Student: The target is an Hpt domain-containing protein from Neglectibacter: MDLKSCYTAFGGDYEEVLGRLYSEKLVKKFLLKFLEDKSFEAMVQAWKEGNGEEAFRMAHTLKGVCQNLGIARLGASGAKLSDLFRGGTIPPESGAVIAAAEEEYAQTRQAIETYRAETENL

The starting binder is a nanobody: QVQLQESGGGLVQAGGSLRLSCTASGRTSSTGFSGWFRQAPGKDREFVAAILLSAGWTDNAGSVKGRFTISRDNAKNTVYLQMNSLKPEDTAVYYCAAFKPVFDEDDGEKRYWGQGTQVTVSS

Structure prediction before any mutation:
């Protein structure tokens, strides 16, 4: 799996991020950092606890990370969740949007982990 | 529009240290990427270090790993490059860069550059 194919697998916009970040090497290095990001898990936990303000902060963080890295599909869900949680609210439809985002997040992580394993000896 | 101003360059002996600063003005954001590139005479511009301003994630080119550290002060819209253990091959003009987020449609420009600051390392 090359980097462009990795982006296709998670529904990303490879040409957009490459056009911004100077080189494919830089795109790769920061994409791998996404595996260390905790904003999605923190957002889901805050949502479960009814903490709409923290859910908003984490959704907003997730949105920003995804937009900068060209993770377009998950980023769109992050933007939708950020809007839903704005002002500390947790509307009833939040659960359905989170369920879709959980699938997108799993697909994103799986693609990046597969890419890392195939380009590294571990 | 974003304007970037570098400072802190100069002449230093091998083994010495310098700290470069890059201050952003205009339509600034704490959510994008910023970084340092350098260009020696007769060579292509090369990547040195980058930081994702919102998360603080950093990366360095292999040639400067362990010697250079990129950092930020978002309150001052400033990014720093601490350069330690300088070598003559680090001699170059150092450019600060800013990379706009994917949703910014202002003028289509995706990368912003400063005017550069000269770093000269003597043996």
């Amino acid at each position: 799996m090359d980097l462009k194919s990795c982006y296709t697998a998670f529904g990303g916009d490879y040409e957009e991020v490459l056009g911004r970040l100077y080189s494919e090497k830089l795109v790769k290095k920061f994409l791998l950092k996404f595996l260390e990001d905790k904003s999605f898990e923190a957002m889901v936990q805050a949502w479960k606890e009814g903490n709409g303000e923290e859910a908003f902060r984490m959704a907003h963080t997730l949105k920003g990370v995804c937009q900068n890295l060209g993770i377009a599909r998950l980023g769109a869900s992050g933007a939708k969740l950020s809007d839903l949680f704005r002002g500390g609210t947790i509307p009833p439809e939040s659960g359905a949007v989170i369920a879709a985002a959980e699938e997108e997040y799993a697909q994103t992580r799986q693609a990046i982990e597969t890419y890392r394993a195939e380009t590294e000896n571990l | 529009q974003v304007q970037l101003q570098e400072s802190g360059g100069g002449l230093v002996q091998a083994g010495g240290s310098l700290r470069l600063s890059c201050t952003a003005s205009g339509r600034t954001s704490s959510t994008g990427f910023s970084g340092w590139f350098r260009q020696a005479p007769g060579k292509d511009r090369e990547f040195v270090a980058a930081i994702l301003l919102s998360a603080g994630w950093t990366d360095n080119a292999g040639s400067v790993k362990g010697r250079f550290t990129i950092s930020r002060d978002n309150a001052k819209n400033t990014v720093y490059l601490q350069m330690n253990s300088l070598k003559p091959e680090d001699t170059a003009v150092y450019y600060c860069a800013a990379f706009k987020p994917v949703f910014d449609e202002d003028d289509g420009e995706k990368r912003y550059w400063g005017q550069g600051t000269q770093v000269t390392v003597s043996s």

Numbering each chain sequentially, where do they meet?

Tutor: On a mostly helical surface. The binder's Phe33, in CDR1, lies against target Leu21, Phe30, Asn68 and Leu69. CDR2 covers the area around target Phe30 and Val65, CDR3 runs past target Arg20, and the framework meets target Tyr22 and Leu26. All structures and binding effects here are computed, not measured, and may be mistaken.

Student: What does swapping the binder's serine 54 to leucine do?

Tutor: It is predicted to strengthen binding. Ser54, in CDR2, has no stable partner, whereas leucine rests on target Thr61 and Gly64. Glycine's lack of a side chain probably leaves room for a nonpolar group against the helix. This mutant becomes the template, the design that subsequent swaps build on.

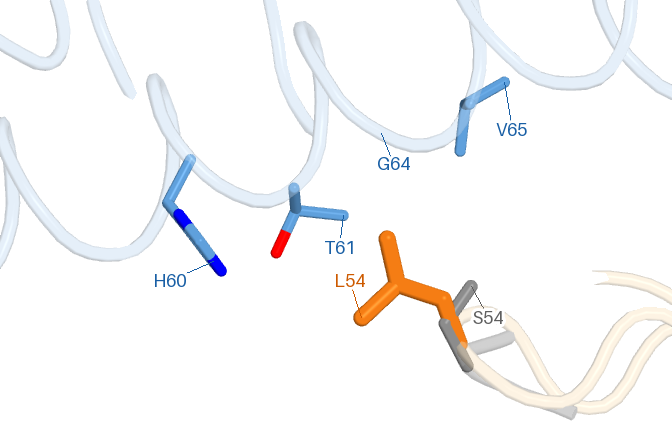
Serine 54 to leucine, with the old side chain gray, the new one orange, and target His60, Thr61, Gly64 and Val65 blue. These views use one predicted model apiece and draw its polar contacts as dashes; a bond that most other predictions lack is treated as absent in the text.

Student: And proline 101 to lysine, in CDR3?

Tutor: That swap is computed to be favorable. Proline only grazes target Arg20 and Asn68, while Lys101 makes a backbone hydrogen bond to Arg20. Nearby, binder Phe103 leaves target Gln67 for Glu16 and Arg20. Releasing proline's constraint may let the loop settle differently. Lys101 joins the template.

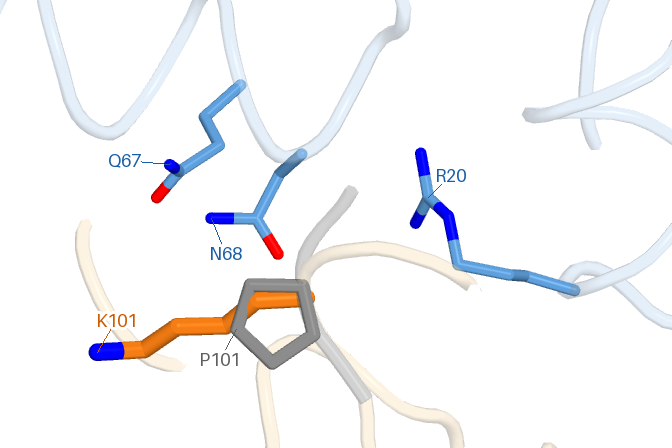
Proline 101 to lysine, beside target Arg20, Gln67 and Asn68.

Student: What about phenylalanine 33 to histidine together with alanine 55 to lysine?

Tutor: The pair is predicted to weaken binding. His33 keeps the contacts with target Leu21, Phe30 and Asn68, adding a hydrogen bond to Asn68. In CDR2, where alanine just brushes target Val65, Lys55 leans on it and forms a salt bridge with target Asp37. However, binder Phe47 and Ala50 lose target Leu26 and Phe30, respectively. This mutant alone cannot separate the swaps, and neither is kept.

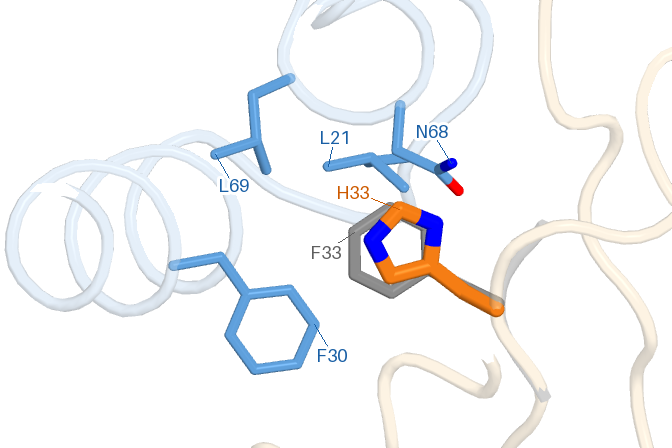
Phenylalanine 33 to histidine, among target Leu21, Phe30, Asn68 and Leu69.

Student: Suppose phenylalanine 33 to histidine comes with arginine 111 to glutamine instead?

Tutor: This is computed to be strongly unfavorable. His33 touches target Arg20 and Leu21 but gives up Phe30 and Asn68. In CDR3, Gln111 loses arginine's hydrogen bonds to the backbone of target Gly19 and Leu21. Either loss could matter, and the template stands.

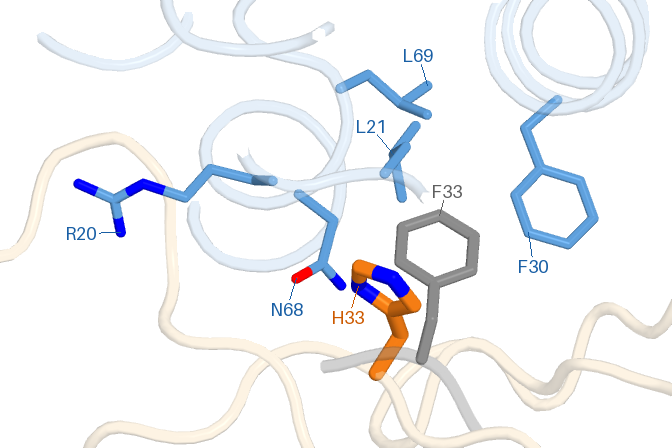
Phenylalanine 33 to histidine, with target Arg20, Leu21, Phe30 and Asn68.

Student: How does phenylalanine 99 to methionine fare?

Tutor: Predicted binding is about the same. Both side chains sit against target Leu21 from CDR3, so a flexible hydrophobic chain apparently can stand in for the ring. The template keeps Phe99.

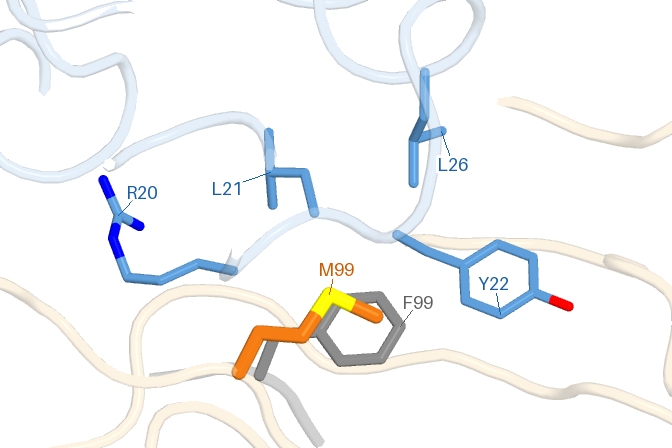
Phenylalanine 99 to methionine, near target Arg20, Leu21, Tyr22 and Leu26.

Student: What does phenylalanine 33 to histidine do by itself?

Tutor: Alone, it is predicted to weaken binding greatly, so Phe33 stays. Of phenylalanine's target partners, Leu21, Phe30 and Asn68, histidine retains only Leu21. A smaller, more polar ring probably suits this largely hydrophobic patch poorly. The milder setback when Lys55 accompanies it suggests that the lysine compensates in part.

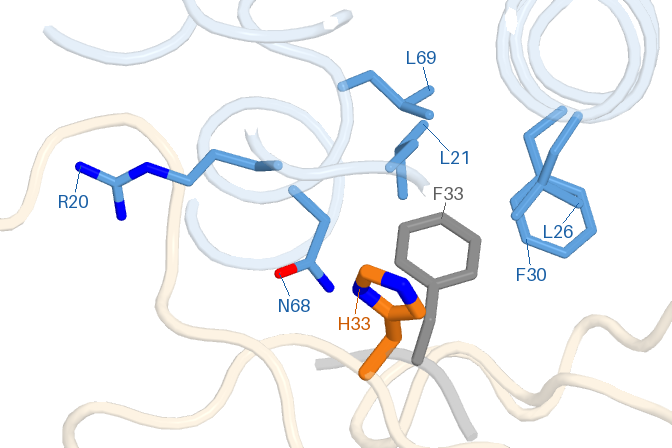
Phenylalanine 33 to histidine, shown with target Leu21, Leu26, Phe30 and Asn68.

Student: And threonine 58 to isoleucine, in CDR2?

Tutor: The computed effect is neutral. Either residue hydrogen-bonds to target Lys33 through its own backbone, which may be why the side chain makes little difference. Thr58 remains.

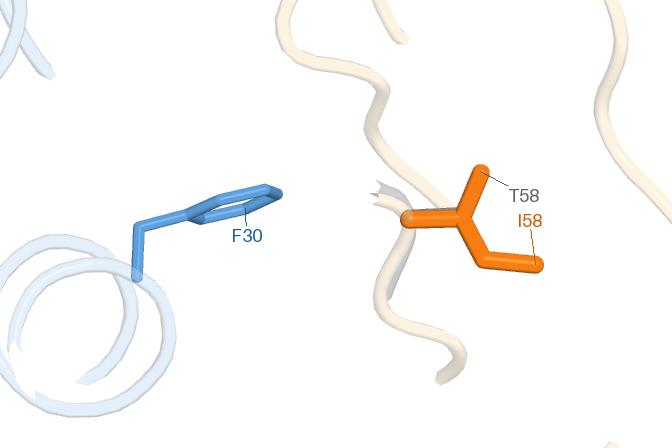
Threonine 58 to isoleucine, with target Phe30.

Student: What happens with tryptophan 57 to aspartate?

Tutor: Binding is predicted to weaken sharply. Trp57 spreads from CDR2 across target Phe30, Lys33, Phe34, Asp37, Val65 and Leu69. The mutant cannot be placed reliably on the target, so its contacts are unknown. Presumably a small, charged side chain cannot cover that surface, and target Asp37 may repel it. The template retains tryptophan.

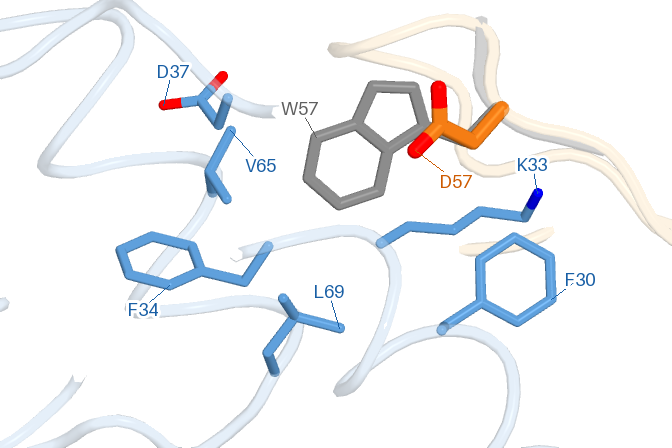
Tryptophan 57 to aspartate, overlaid on the template's pose, with target Phe30, Lys33, Phe34, Asp37, Val65 and Leu69.

Student: How about phenylalanine 99 to tyrosine?

Tutor: It is computed to be highly unfavorable and is dropped. Tyrosine keeps target Leu21 and adds Arg20, but binder Phe103 loses target Glu16 and Arg20, and binder Thr58 loses its bond to target Lys33. Since methionine is tolerated, the trouble may be accommodating the polar hydroxyl.

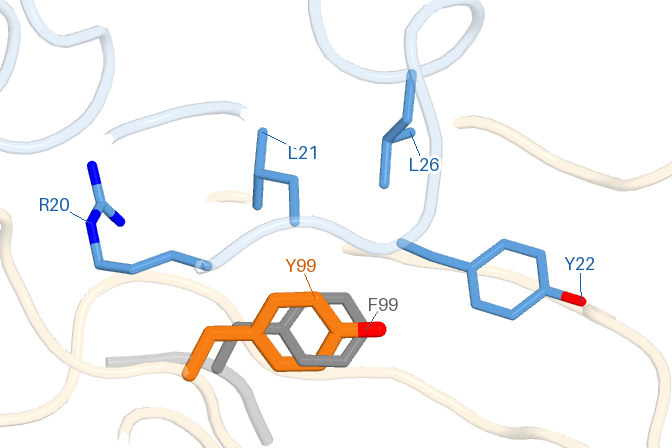
Phenylalanine 99 to tyrosine, near target Arg20, Leu21, Tyr22 and Leu26.

Student: What of threonine 31 to isoleucine with alanine 55 to lysine?

Tutor: Together they are predicted to strengthen binding, and both enter the template. Position 31, in CDR1, has no lasting target contact just before or after the swap. Lys55 again turns a glancing touch on target Val65 into packing and pairs with target Asp37. That charge pairing is a plausible explanation, though neither swap is tested alone.

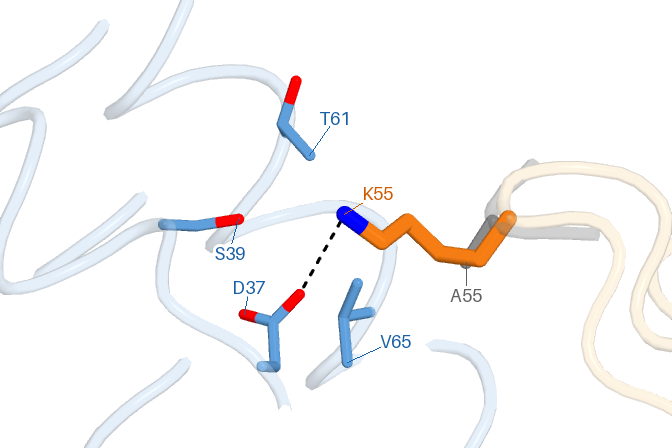
Alanine 55 to lysine, beside target Asp37, Ser39, Thr61 and Val65.

Student: And phenylalanine 33 to glutamine?

Tutor: This mutant is computed to be very unfavorable. Glutamine still reaches target Leu21 and Phe30, but not Asn68. Binder Phe47, Ala50 and Trp57 also lose target Leu26, Phe30 and Phe34, respectively. The phenyl ring, which stays, may help seat the surrounding residues.

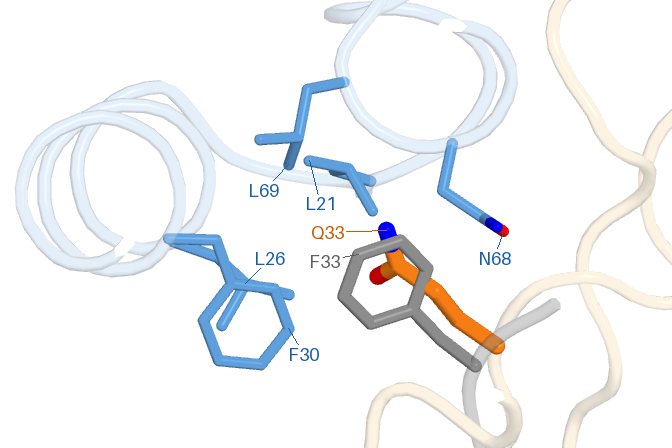
Phenylalanine 33 to glutamine, among target Leu21, Leu26, Phe30 and Asn68.

Student: What about phenylalanine 33 to isoleucine plus lysine 101 to alanine?

Tutor: That combination is predicted to weaken binding and is set aside. Ile33 holds target Leu21 and Phe30 but loses Asn68. In this template Lys101 only skims target Arg20 and Asn68, and alanine's contacts are similarly faint. Isoleucine may lack the ring's reach, but either swap could contribute.

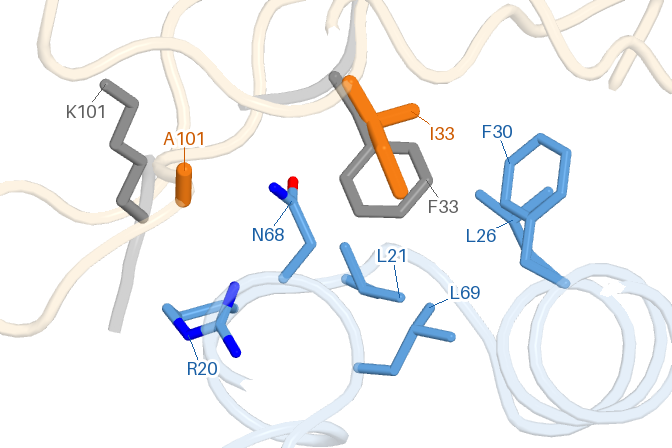
Phenylalanine 33 to isoleucine and lysine 101 to alanine, with target Arg20, Leu21, Phe30 and Asn68.

Student: What does isoleucine 51 to valine do?

Tutor: It leaves predicted binding essentially unchanged. This CDR2 position hardly meets target Phe30 with either residue, so trimming it probably removes little from the interface. Ile51 is retained.

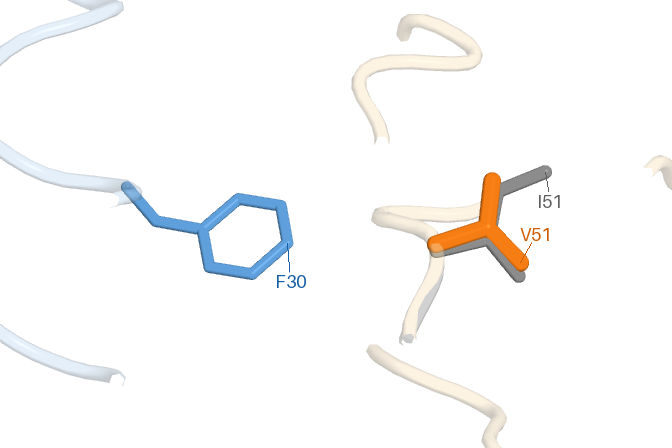
Isoleucine 51 to valine, with target Phe30.

Student: And leucine 54 to serine with lysine 55 to alanine?

Tutor: Restoring those starting residues is computed to be strongly unfavorable. Leu54's packing on target Gly64 and Val65 fades to a light touch, as does Lys55's on Val65, and the salt bridge to target Asp37 disappears. Contacts gained by binder Trp57 and Val102 apparently cannot compensate. The template keeps both Leu54 and Lys55.

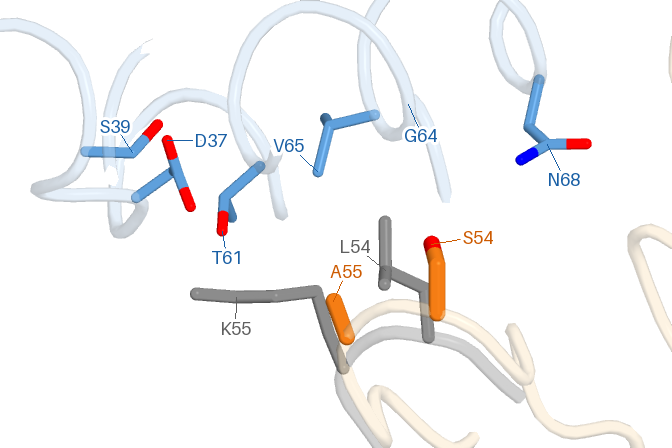
Leucine 54 to serine and lysine 55 to alanine, beside target Asp37, Gly64, Val65 and Asn68.

Student: How does leucine 54 to tyrosine fare?

Tutor: It is predicted to weaken binding substantially, so leucine stays. Tyrosine keeps target Gly64 and Val65, adds Thr61 and hydrogen-bonds to the backbone of target His60, while binder Lys100 loses its backbone bond to target Arg20. The contacts do not readily explain so large a setback.

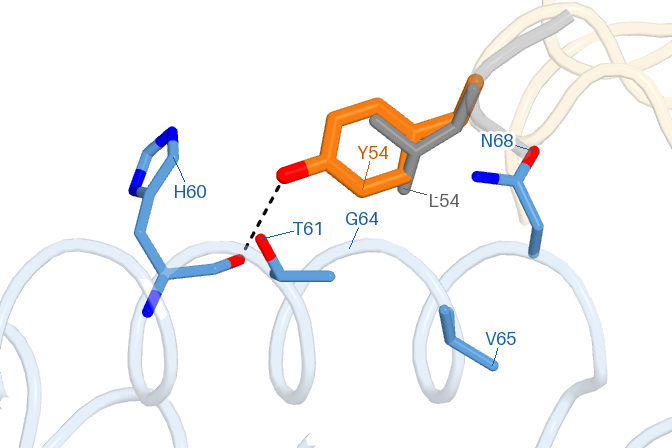
Leucine 54 to tyrosine, with target His60, Thr61, Gly64 and Val65.

Student: Which design comes out best overall?

Tutor: The template carrying threonine 31 to isoleucine, serine 54 to leucine, alanine 55 to lysine and proline 101 to lysine: QVQLQESGGGLVQAGGSLRLSCTASGRTSSIGFSGWFRQAPGKDREFVAAILLLKGWTDNAGSVKGRFTISRDNAKNTVYLQMNSLKPEDTAVYYCAAFKKVFDEDDGEKRYWGQGTQVTVSS

It is predicted to bind far better than the starting nanobody, and its interface is modelled with confidence.

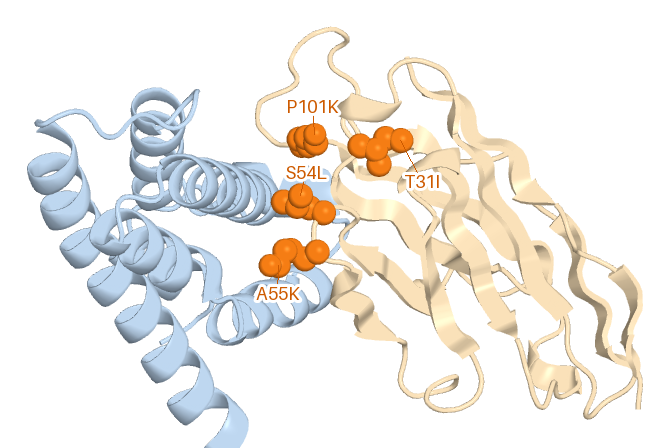
The final complex, with the target pale blue, the binder pale orange and the side chains that differ from the start as orange spheres.

Student: So what does this target want from a binder?

Tutor: The predictions favor an aromatic core, with binder Phe33 and Trp57 covering the hydrophobic surface around target Phe30. Beside it, they favor leucine at 54 against target Gly64 and Val65, and probably a positive side chain at 55 facing target Asp37. Binder position 99 suits phenylalanine or methionine against target Leu21. Lysine is preferred to proline at 101, perhaps because it frees CDR3 to lie along target Arg20, while positions 51 and 58 tolerate the swaps tried.

They argue against polar replacements at 33, aspartate at 57, and tyrosine at 54 or 99. Even an added hydrogen bond need not improve predicted binding where a nonpolar side chain already fits.